# Recognition of a bacterial clan AA aspartic protease by an antibody Fv

The target, a bacterial clan AA aspartic protease: MIHGNVFGLQAQINLIICLSEPANIEIECVVDTGFEGFLTLPPVVITELGLPYIARIDANLADNSSIGVNVHLATILWQGIEREVAVLAMGSRPLIGTALLADYHLSIDFCDGGTVIVDDIL

The starting Fv: VH: QVQLVQSGAEVKKPGASVKVSCKAFGYTGDDYVYHWVRQAPGQGLEWVGWIRVDDGSTRYAQKFQGRVTMTRDTSISTAYMELSRLRSDDTAVYYCARSRLYLPNYGVSWGQGTMVTVSS VL: DIQMTQSPSSVSASVGDRVTIACQASQYVDTSLNWYQQRPGKAPQLLIYAASYLQSGVPSRFSGSGSGTDFTLTINSLQPEDFATYYCQQRFNYPYTFGGGTKLEIK

Predicted structure:
């Protein structure tokens, strides 16, 4: 079970990126159910954390255009378990997508300080 | 590698205002958040609020809402905290702390603190 | 507001001792809890974030544990530089409240 809160009408949860150098890093993320991947990070953050490059793909935008996006590897702590996930180098803020939310229940109270919960489907 | 230097000690009367500055030396981009924390003499720590450098947005603890204003000047890499209608129980050391935007425990630095004394 | 209660308020210990400090939140805070060390006359320094992760440069004799409402900071084999005041802070919901502090003194 993962908890977070709504601030500024954004459902926010924090993740740990597991790194040996310099150290594990906490990231503040926004849940984006319109994003079908695992995680996005701003490119400058990826560079600062030294996340290894693995591929380049075309990502589709809402207007049906596409852009080339670098893909990096990260190990995160998700639901108490380390997972290797693909990270897209894009955007100005960290986003959690539906690939991370797959097989979980997401509940969000959209008010200031409202609860965000990612737990098992029962 | 980043050093935060705060403005000097201040003595104020009740009802006055104080503006404390926090200047960053080193890398000075817009992708940071400044937190302000205070400590009354012999007491614990109290969170006042934060300001984002990139858009200037703020969040204040409710007890300071209406009396505190946080601002920043990106051209000189300086964050400010202004507290108005001062009372004797506002006497404290005021600290600024800075971290990377979205990475709250990355690149963390603290200023040396600014003593603000409120007495008649 | 989420109230943070630390215990004990002070502790006397000797170099080489093991010390455990408790922090209890009045509401669920998941693992969004930091520990800070403050030496006399100095700014606080981050020791542990997200309940159990050591900040870069912090000695491995420090460890943190807990989730939800109950948290502990453990210092193994105390050193002279560890005599300070320790604060917990929840970062789960605004305002980001601190515990009252635990002063660790030389016996």
């Amino acid at each position: 079970m993962i908890h977070g809160n709504v601030f500024g009408l954004q459902a926010q949860i924090n993740l740990i990126i597991c790194l040996s150098e310099p150290a594990n890093i906490e990231i503040e993320c926004v849940v984006d159910t319109g994003f079908e991947g695992f995680l996005t990070l701003p490119p400058v953050v990826i560079t600062e954390l030294g996340l290894p490059y693995i591929a380049r793909i075309d990502a589709n935008l809402a207007d049906n255009s596409s852009i080339g996006v670098n893909v990096h590897l990260a190990t995160i702590l998700w639901q108490g378990i380390e997972r290797e996930v693909a990270v897209l180098a894009m955007g100005s803020r960290p986003l959690i997508g539906t690939a991370l939310l797959a097989d979980y229940h997401l509940s969000i109270d959209f008010c200031d300080g409202g609860t965000v919960i990612v737990d098992d489907i029962l | 590698q980043v050093q935060l230097v705060q403005s000097g000690a201040e003595v104020k009367k009740p009802g006055a205002s104080v503006k404390v500055s926090c200047k960053a030396f080193g890398y000075t981009g817009d992708d940071y958040v400044y937190h302000w924390v205070r400590q009354a003499p012999g007491q614990g720590l109290e969170w006042v609020g934060w300001i984002r450098v990139d858009d200037g947005s703020t969040r204040y603890a409710q007890k300071f809402q209406g009396r505190v204003t946080m601002t920043r000047d990106t051209s000189i890499s300086t964050a400010y905290m202004e507290l108005s209608r001062l009372r004797s129980d506002d006497t404290a050391v005021y600290y600024c702390a800075r971290s990377r935007l979205y990475l709250p425990n990355y690149g963390v630095s603290w200023g040396q603190g600014t003593m603000v004394t409120v007495s008649s | 507001d989420i109230q943070m209660t630390q215990s004990p308020s002070s502790v006397s210990a000797s170099v080489g001792d093991r010390v455990t400090i408790a922090c209890q939140a009045s509401q669920y805070v998941d693992t969004s809890l930091n520990w800070y060390q403050q030496r006399p006359g100095k700014a606080p320094q981050l020791l542990i974030y997200a309940a159990s992760y050591l900040q870069s440069g912090v000695p491995s004799r420090f460890s943190g544990s807990g989730s939800g409402t109950d948290f502990t900071l453990t210092i193994n084999s105390l050193q002279p530089e560890d005599f300070a005041t320790y604060y917990c802070q929840q970062r789960f919901n605004y305002p980001y409240t601190f515990g009252g502090g635990t002063k660790l003194e030389i016996k």

Every structure and shift in binding described here was computed from modelled interfaces, not measured. Numbering runs sequentially along each chain, and antibody residues are marked VH or VL.

The site combined strands, loops and a helix. In the starting model, CDR-H3 lay along the target strand from Ile25 to Glu28, reaching Val45 and Glu48 on the helix and Arg93 and Pro94 in a loop. VL met the target around His3, Asn5 and Phe7, and around Ile16, Asn24 and Glu26. VH Arg59 formed a salt bridge with target Asp112.

## CDR-L1 and the nonpolar contacts of CDR-H3

VL Asp30Leu, in CDR-L1, was predicted to bind more weakly than the starting design. The aspartate had rested against target His3. Leucine kept that contact and reached target Ile2, but VL Tyr28 lost its hydrogen bond to His3. The added nonpolar contact may have been too little compensation, and the starting design was retained.

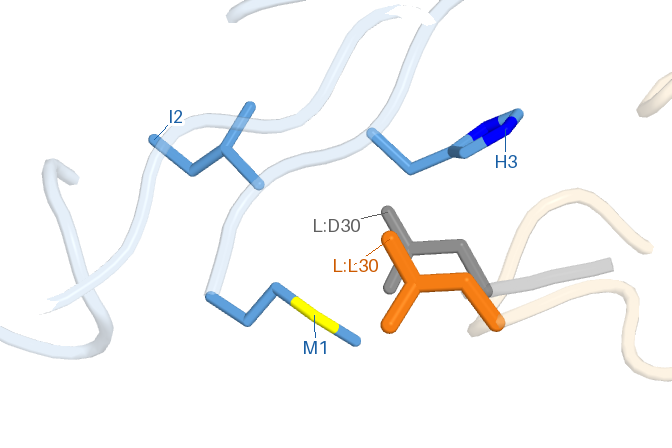
VL Asp30Leu beside target Met1, Ile2 and His3, with the old side chain gray, the new one orange and target residues blue. Dashes in these pictures mark polar contacts in a single prediction; the text counts only contacts that most of the models share.

VH Leu103Phe, in CDR-H3, was predicted to bind more tightly and became the best design so far. Leucine had touched target Ile27 and Val45, whereas phenylalanine also reached Leu41, Pro42 and Pro94, suggesting that the ring filled this hydrophobic hollow more completely. Elsewhere, VH Tyr106 gained a hydrogen bond to target Glu48, VH Tyr102 met target Ser92, and VL Asn93 met target Phe7.

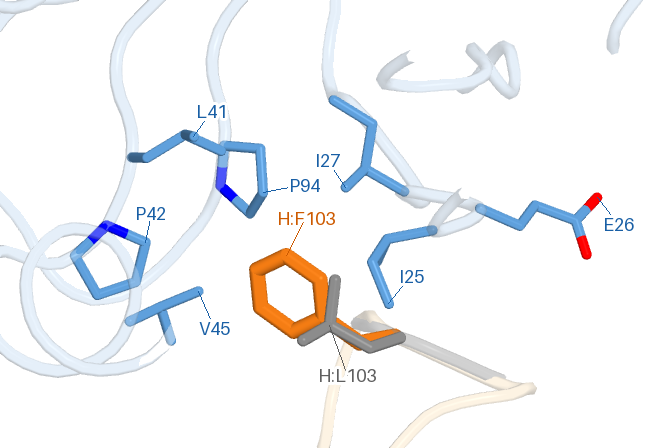
VH Leu103Phe among target Ile27, Leu41, Pro42, Val45 and Pro94.

On that background, VH Tyr106Lys brought a large predicted loss. Besides bonding to target Glu48, the tyrosine had leaned on Leu49. Lysine could in principle pair with the glutamate, but offers no ring to cover a leucine. The mutant could not be placed reliably on the target, so this explanation was only an inference.

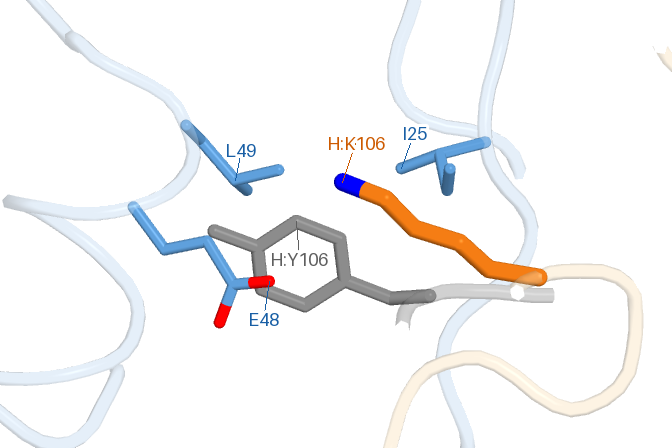
VH Tyr106Lys with target Ile25, Glu48 and Leu49.

## Around target Asn24 and Glu26

With the framework change VL Tyr49Arg, predicted affinity was lower than for the best design so far. Tyrosine had hydrogen-bonded to the backbone of target Asn24 and lain against Glu26. Arginine preserved both interactions, adding a bond to the target Ala23 backbone and a salt bridge with Glu26, which also gained contacts from VH Asn105 and VL Ala50. However, VH Phe103 lost target Leu41, Pro42 and Pro94. The polar gains apparently came at the expense of more valuable hydrophobic packing.

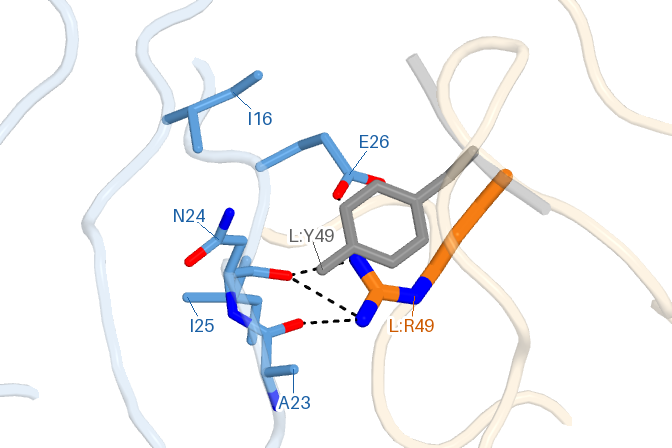
VL Tyr49Arg near target Ala23, Asn24 and Glu26.

VH Asn105Phe, in CDR-H3, was predicted to destabilize the complex severely. Asparagine had formed hydrogen bonds to the target backbone at Asn24 and Glu26. A phenyl ring is bulkier and lacks the amide's bonding groups, which may explain why no dependable binding arrangement emerged.

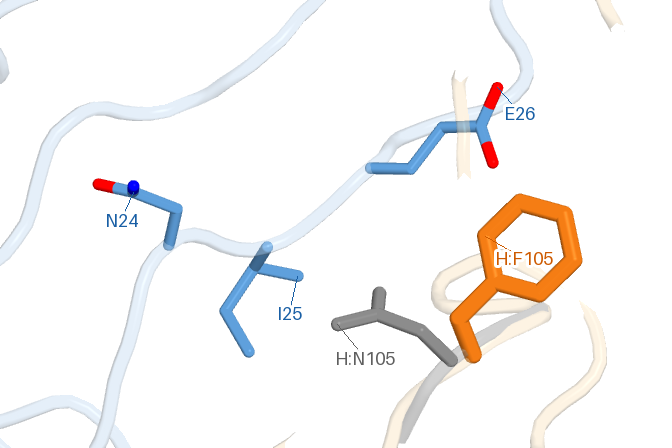
VH Asn105Phe laid onto the earlier design's pose, beside target Asn24, Ile25 and Glu26.

## Aromatic contacts of CDR-L3 and CDR-H3

The CDR-L3 mutant VL Phe92Glu was predicted to bind far more weakly. Phenylalanine had covered target His3 and Asn5, while the mutant's position on the target was uncertain. Even polar residues offer flat faces for a ring, and a carboxylate there would probably shed water without adequate compensation.

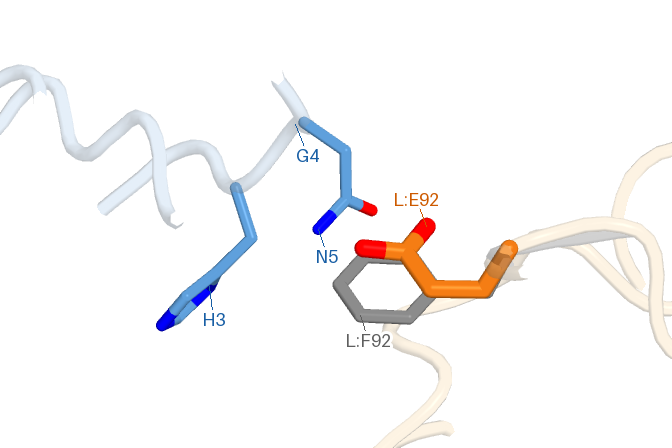
VL Phe92Glu superimposed on the earlier design's pose, with target His3, Gly4 and Asn5.

VH Tyr102Lys was predicted to diminish binding sharply. Tyrosine had shared a main-chain hydrogen bond with target Glu28 and rested along Ser92, Arg93 and Pro94. The mutant gave no trustworthy geometry. Since lysine could make the same backbone bond, the likelier causes were the missing ring and a positive charge near target Arg93.

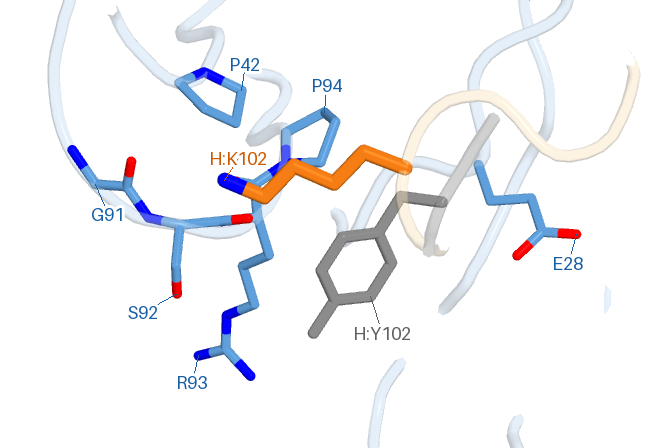
VH Tyr102Lys laid onto the earlier design's pose, with target Glu28, Ser92, Arg93 and Pro94.

## Along CDR-H3, with CDR-H2

Predicted affinity was much lower for VH Asn105Pro, whose placement remained unresolved. Proline has neither a side-chain amide nor a backbone NH, and it restricts loop shape. It probably could not reproduce the asparagine's bonds to target Asn24 and Glu26.

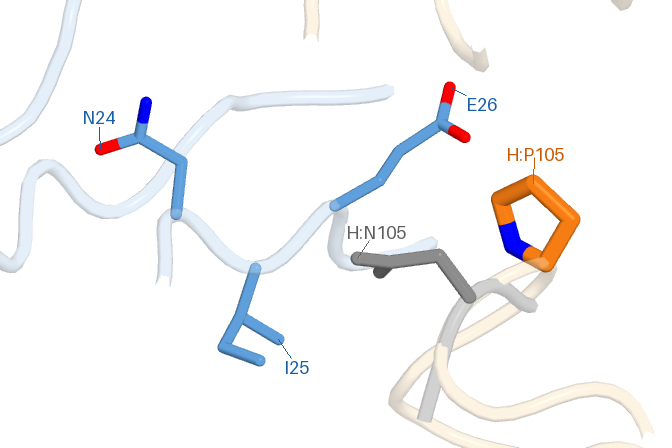
VH Asn105Pro overlaid on the earlier design's pose, near target Asn24, Ile25 and Glu26.

VH Phe103Trp produced a large predicted loss. Phenylalanine had fitted among target Ile27, Leu41, Pro42, Val45 and Pro94, but no convincing fit was found with tryptophan. Together with the leucine result, this suggested a hollow of limited size, underfilled by leucine and too tight for an indole.

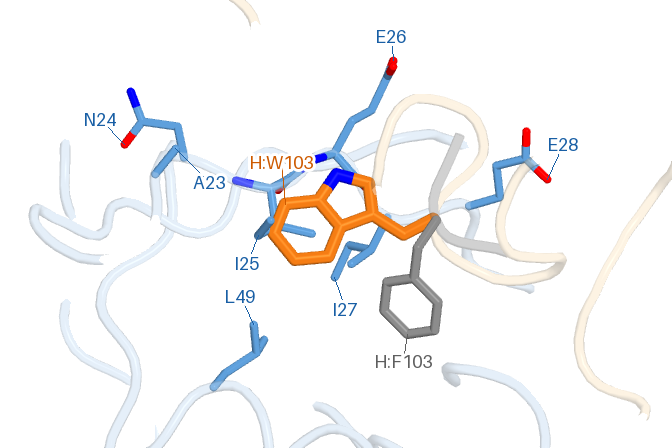
VH Phe103Trp laid onto the earlier design's pose, with target Ala23 through Glu28 and Leu49.

The double mutant combining VH Arg52Glu in CDR-H2 with VH Pro104Leu in CDR-H3 was predicted to boost binding, and it became the best design so far. Neither residue at VH position 52 made a persistent target contact. The proline had touched target Glu26 and Glu28, while leucine lay against Glu26 and formed a main-chain hydrogen bond with it. VH Tyr102 now packed against target Glu28. Replacing proline frees a backbone NH, a plausible advantage beside a strand, but the contributions of the two changes were not separated.

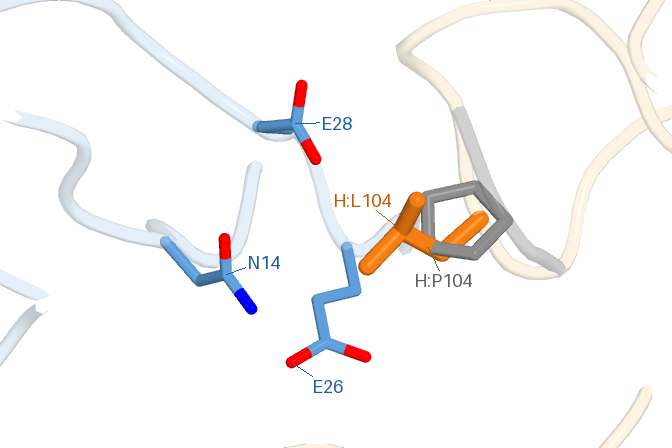
VH Pro104Leu with target Asn14, Glu26 and Glu28.

Adding VH Ser99Asn, near the base of CDR-H3, gave a predicted gain and was carried forward. Neither serine nor asparagine consistently touched the target, so the contacts did not explain the result.

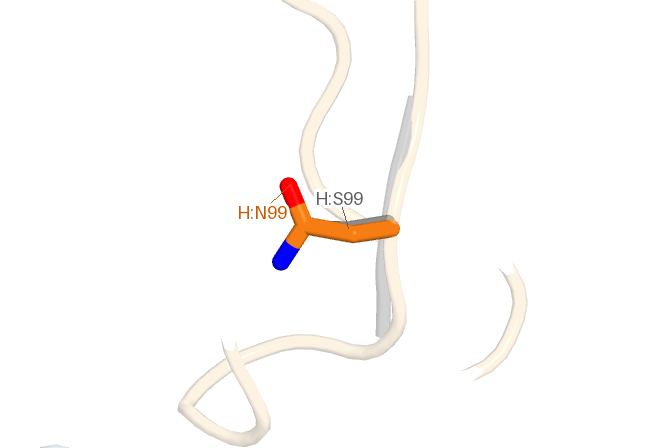
VH Ser99Asn, with no target residue close enough to be drawn.

## CDR-L2 and the neighbors of target Asn24

VL Tyr53Phe, in CDR-L2, left predicted affinity essentially unchanged, and tyrosine was kept. Both rings lay against target Ile16 and Asn24, with phenylalanine also reaching Leu77. The hydroxyl seemed dispensable, and the extra contact offered no evident advantage.

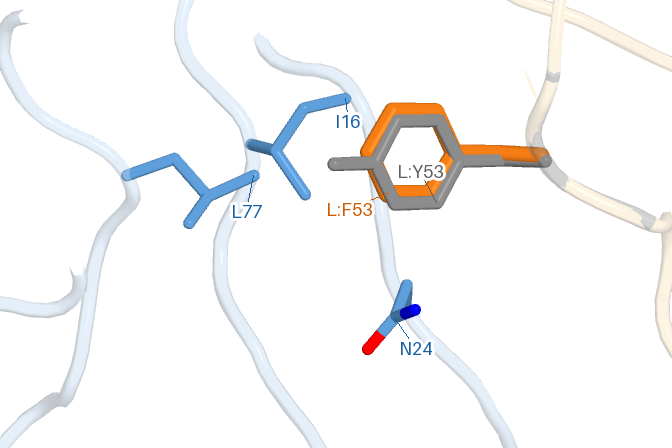
VL Tyr53Phe beside target Ile16, Asn24 and Leu77.

VL Tyr49Lys was predicted to bind much more weakly than the best design so far. Lysine retained the hydrogen bond to the target Asn24 backbone but lost the tyrosine's packing against Asn24 and Glu26. In CDR-H3, VH Asn105 lost its bond to target Asn24, VH Phe103 its contact with Pro42, and VH Tyr102 its packing against Glu28. As with arginine, a flexible cation seemed a poor substitute for a ring that may have helped seat CDR-H3.

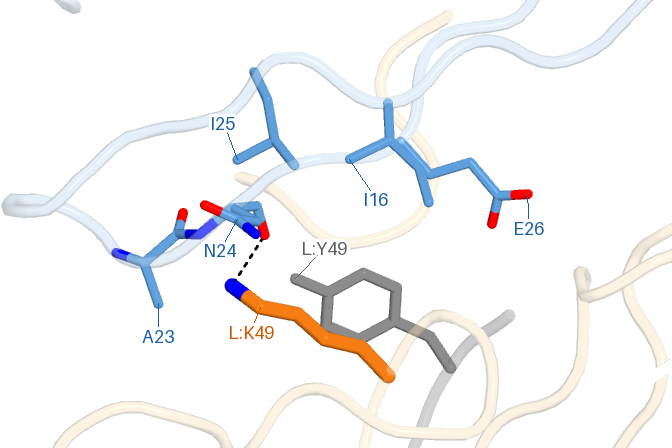
VL Tyr49Lys near target Ile16, Asn24 and Glu26.

Together, VH Asn105Tyr and VL Tyr53Val were predicted to destabilize the complex greatly. They replaced the amide that had bonded to the target backbone and the ring that had covered target Ile16 and Asn24. The new contacts could not be established. The earlier VH Asn105 mutants made that change a likely contributor, although the smaller valine could also have mattered.

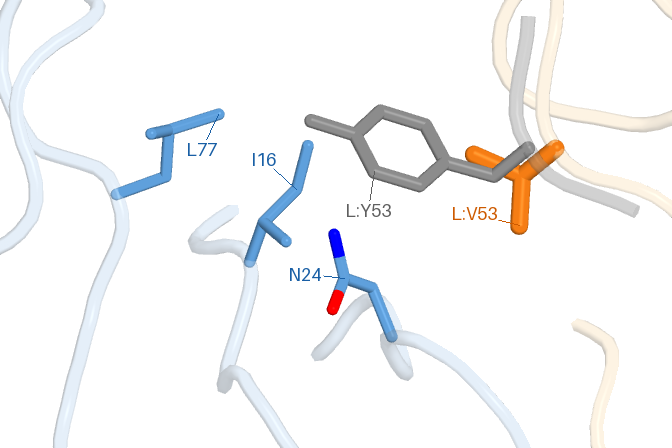
VL Tyr53Val with target Ile16, Asn24 and Leu77.

For VH Asn105Trp alone, the predicted loss was large, and the model settled on no reliable complex. Like the other rings tried there, an indole was probably unable to match the compact asparagine's approach to the backbone of target Asn24 and Glu26.

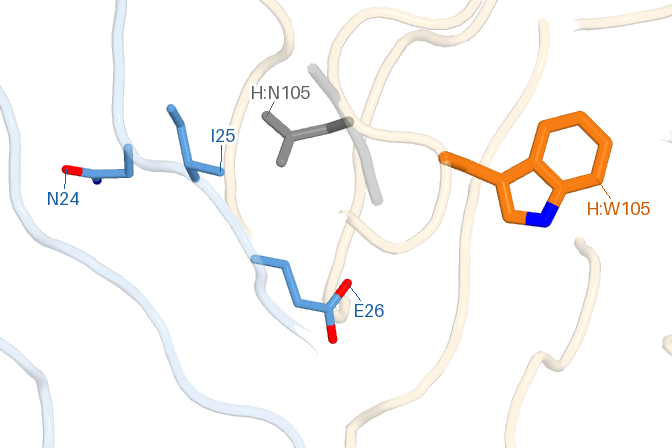
VH Asn105Trp superimposed on the earlier design's pose, beside target Asn24, Ile25 and Glu26.

## The target helix at Glu48

Pairing VH Arg100Asn in CDR-H3 with VL Tyr53Phe made predicted affinity far lower. Arginine had formed a salt bridge with target Glu48, whereas asparagine held no lasting contact. VH Phe103 lost target Leu41 and Pro42, and packing against target Glu28 passed from VH Tyr102 to VH Leu104. VH Tyr102 gained a bond to the target Ser92 backbone, and VL Phe53 again reached target Leu77. Because the VL change alone had been neutral, the loss probably arose from removing the arginine.

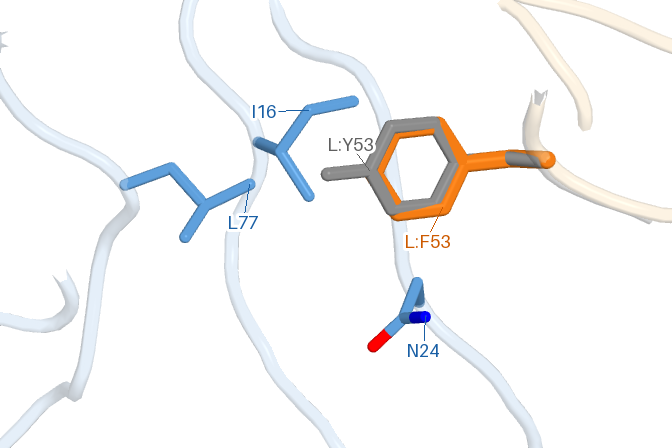
VL Tyr53Phe in the double mutant, with target Ile16, Asn24 and Leu77.

VH Arg100Pro was predicted to diminish binding greatly. The salt bridge disappeared, and VH Phe103 exchanged target Leu41 and Pro42 for Glu48 and Leu49. VH Leu104 reached target Asn14, while VH Tyr102 no longer packed against Glu28. Both replacements suggested that the arginine, beyond pairing charges, helped hold VH Phe103 in its hollow.

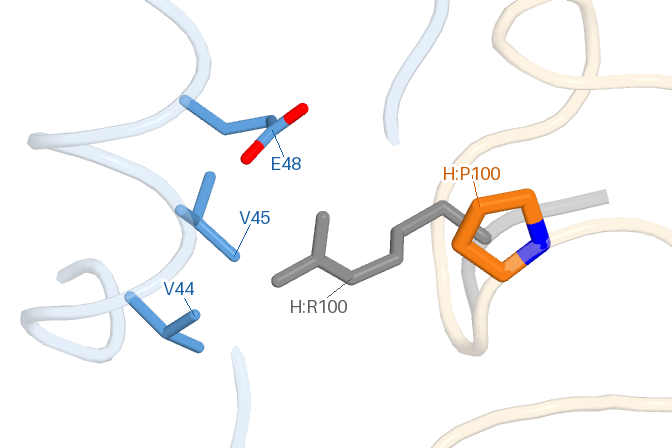
VH Arg100Pro near target Val44, Val45 and Glu48.

## The interface as a whole

The best design overall carried VH Arg52Glu, Ser99Asn, Leu103Phe and Pro104Leu, with VL unchanged. It was predicted to bind far more tightly than the start, in a confidently modelled complex.

Its sequence: VH: QVQLVQSGAEVKKPGASVKVSCKAFGYTGDDYVYHWVRQAPGQGLEWVGWIEVDDGSTRYAQKFQGRVTMTRDTSISTAYMELSRLRSDDTAVYYCARNRLYFLNYGVSWGQGTMVTVSS VL: DIQMTQSPSSVSASVGDRVTIACQASQYVDTSLNWYQQRPGKAPQLLIYAASYLQSGVPSRFSGSGSGTDFTLTINSLQPEDFATYYCQQRFNYPYTFGGGTKLEIK

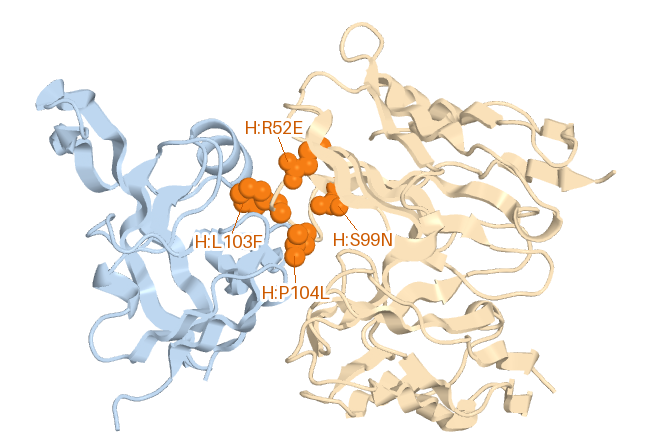
The whole final complex, with the target pale blue, the Fv pale orange and side chains that differ from the start as orange spheres.

The predictions favored a CDR-H3 that followed the target backbone from Asn24 to Glu28 while filling the adjacent hollow. That meant phenylalanine at VH 103, a compact amide at VH 105, tyrosines at VH 102 and 106, and arginine at VH 100 opposite target Glu48. Leucine at VH 104 and glutamate at VH 52 were favored as a pair, and asparagine at VH 99 without a clear structural reason. In VL, they favored aromatic rings at 49 and 92 and aspartate over leucine at 30, and accepted either tyrosine or phenylalanine at 53.

They disfavored exchanging interface rings for charged side chains, enlarging VH 103 to tryptophan, placing an aromatic residue or proline at VH 105, and removing VH Arg100. New contacts elsewhere brought no predicted gain when VH Phe103 lost part of its hydrophobic seat.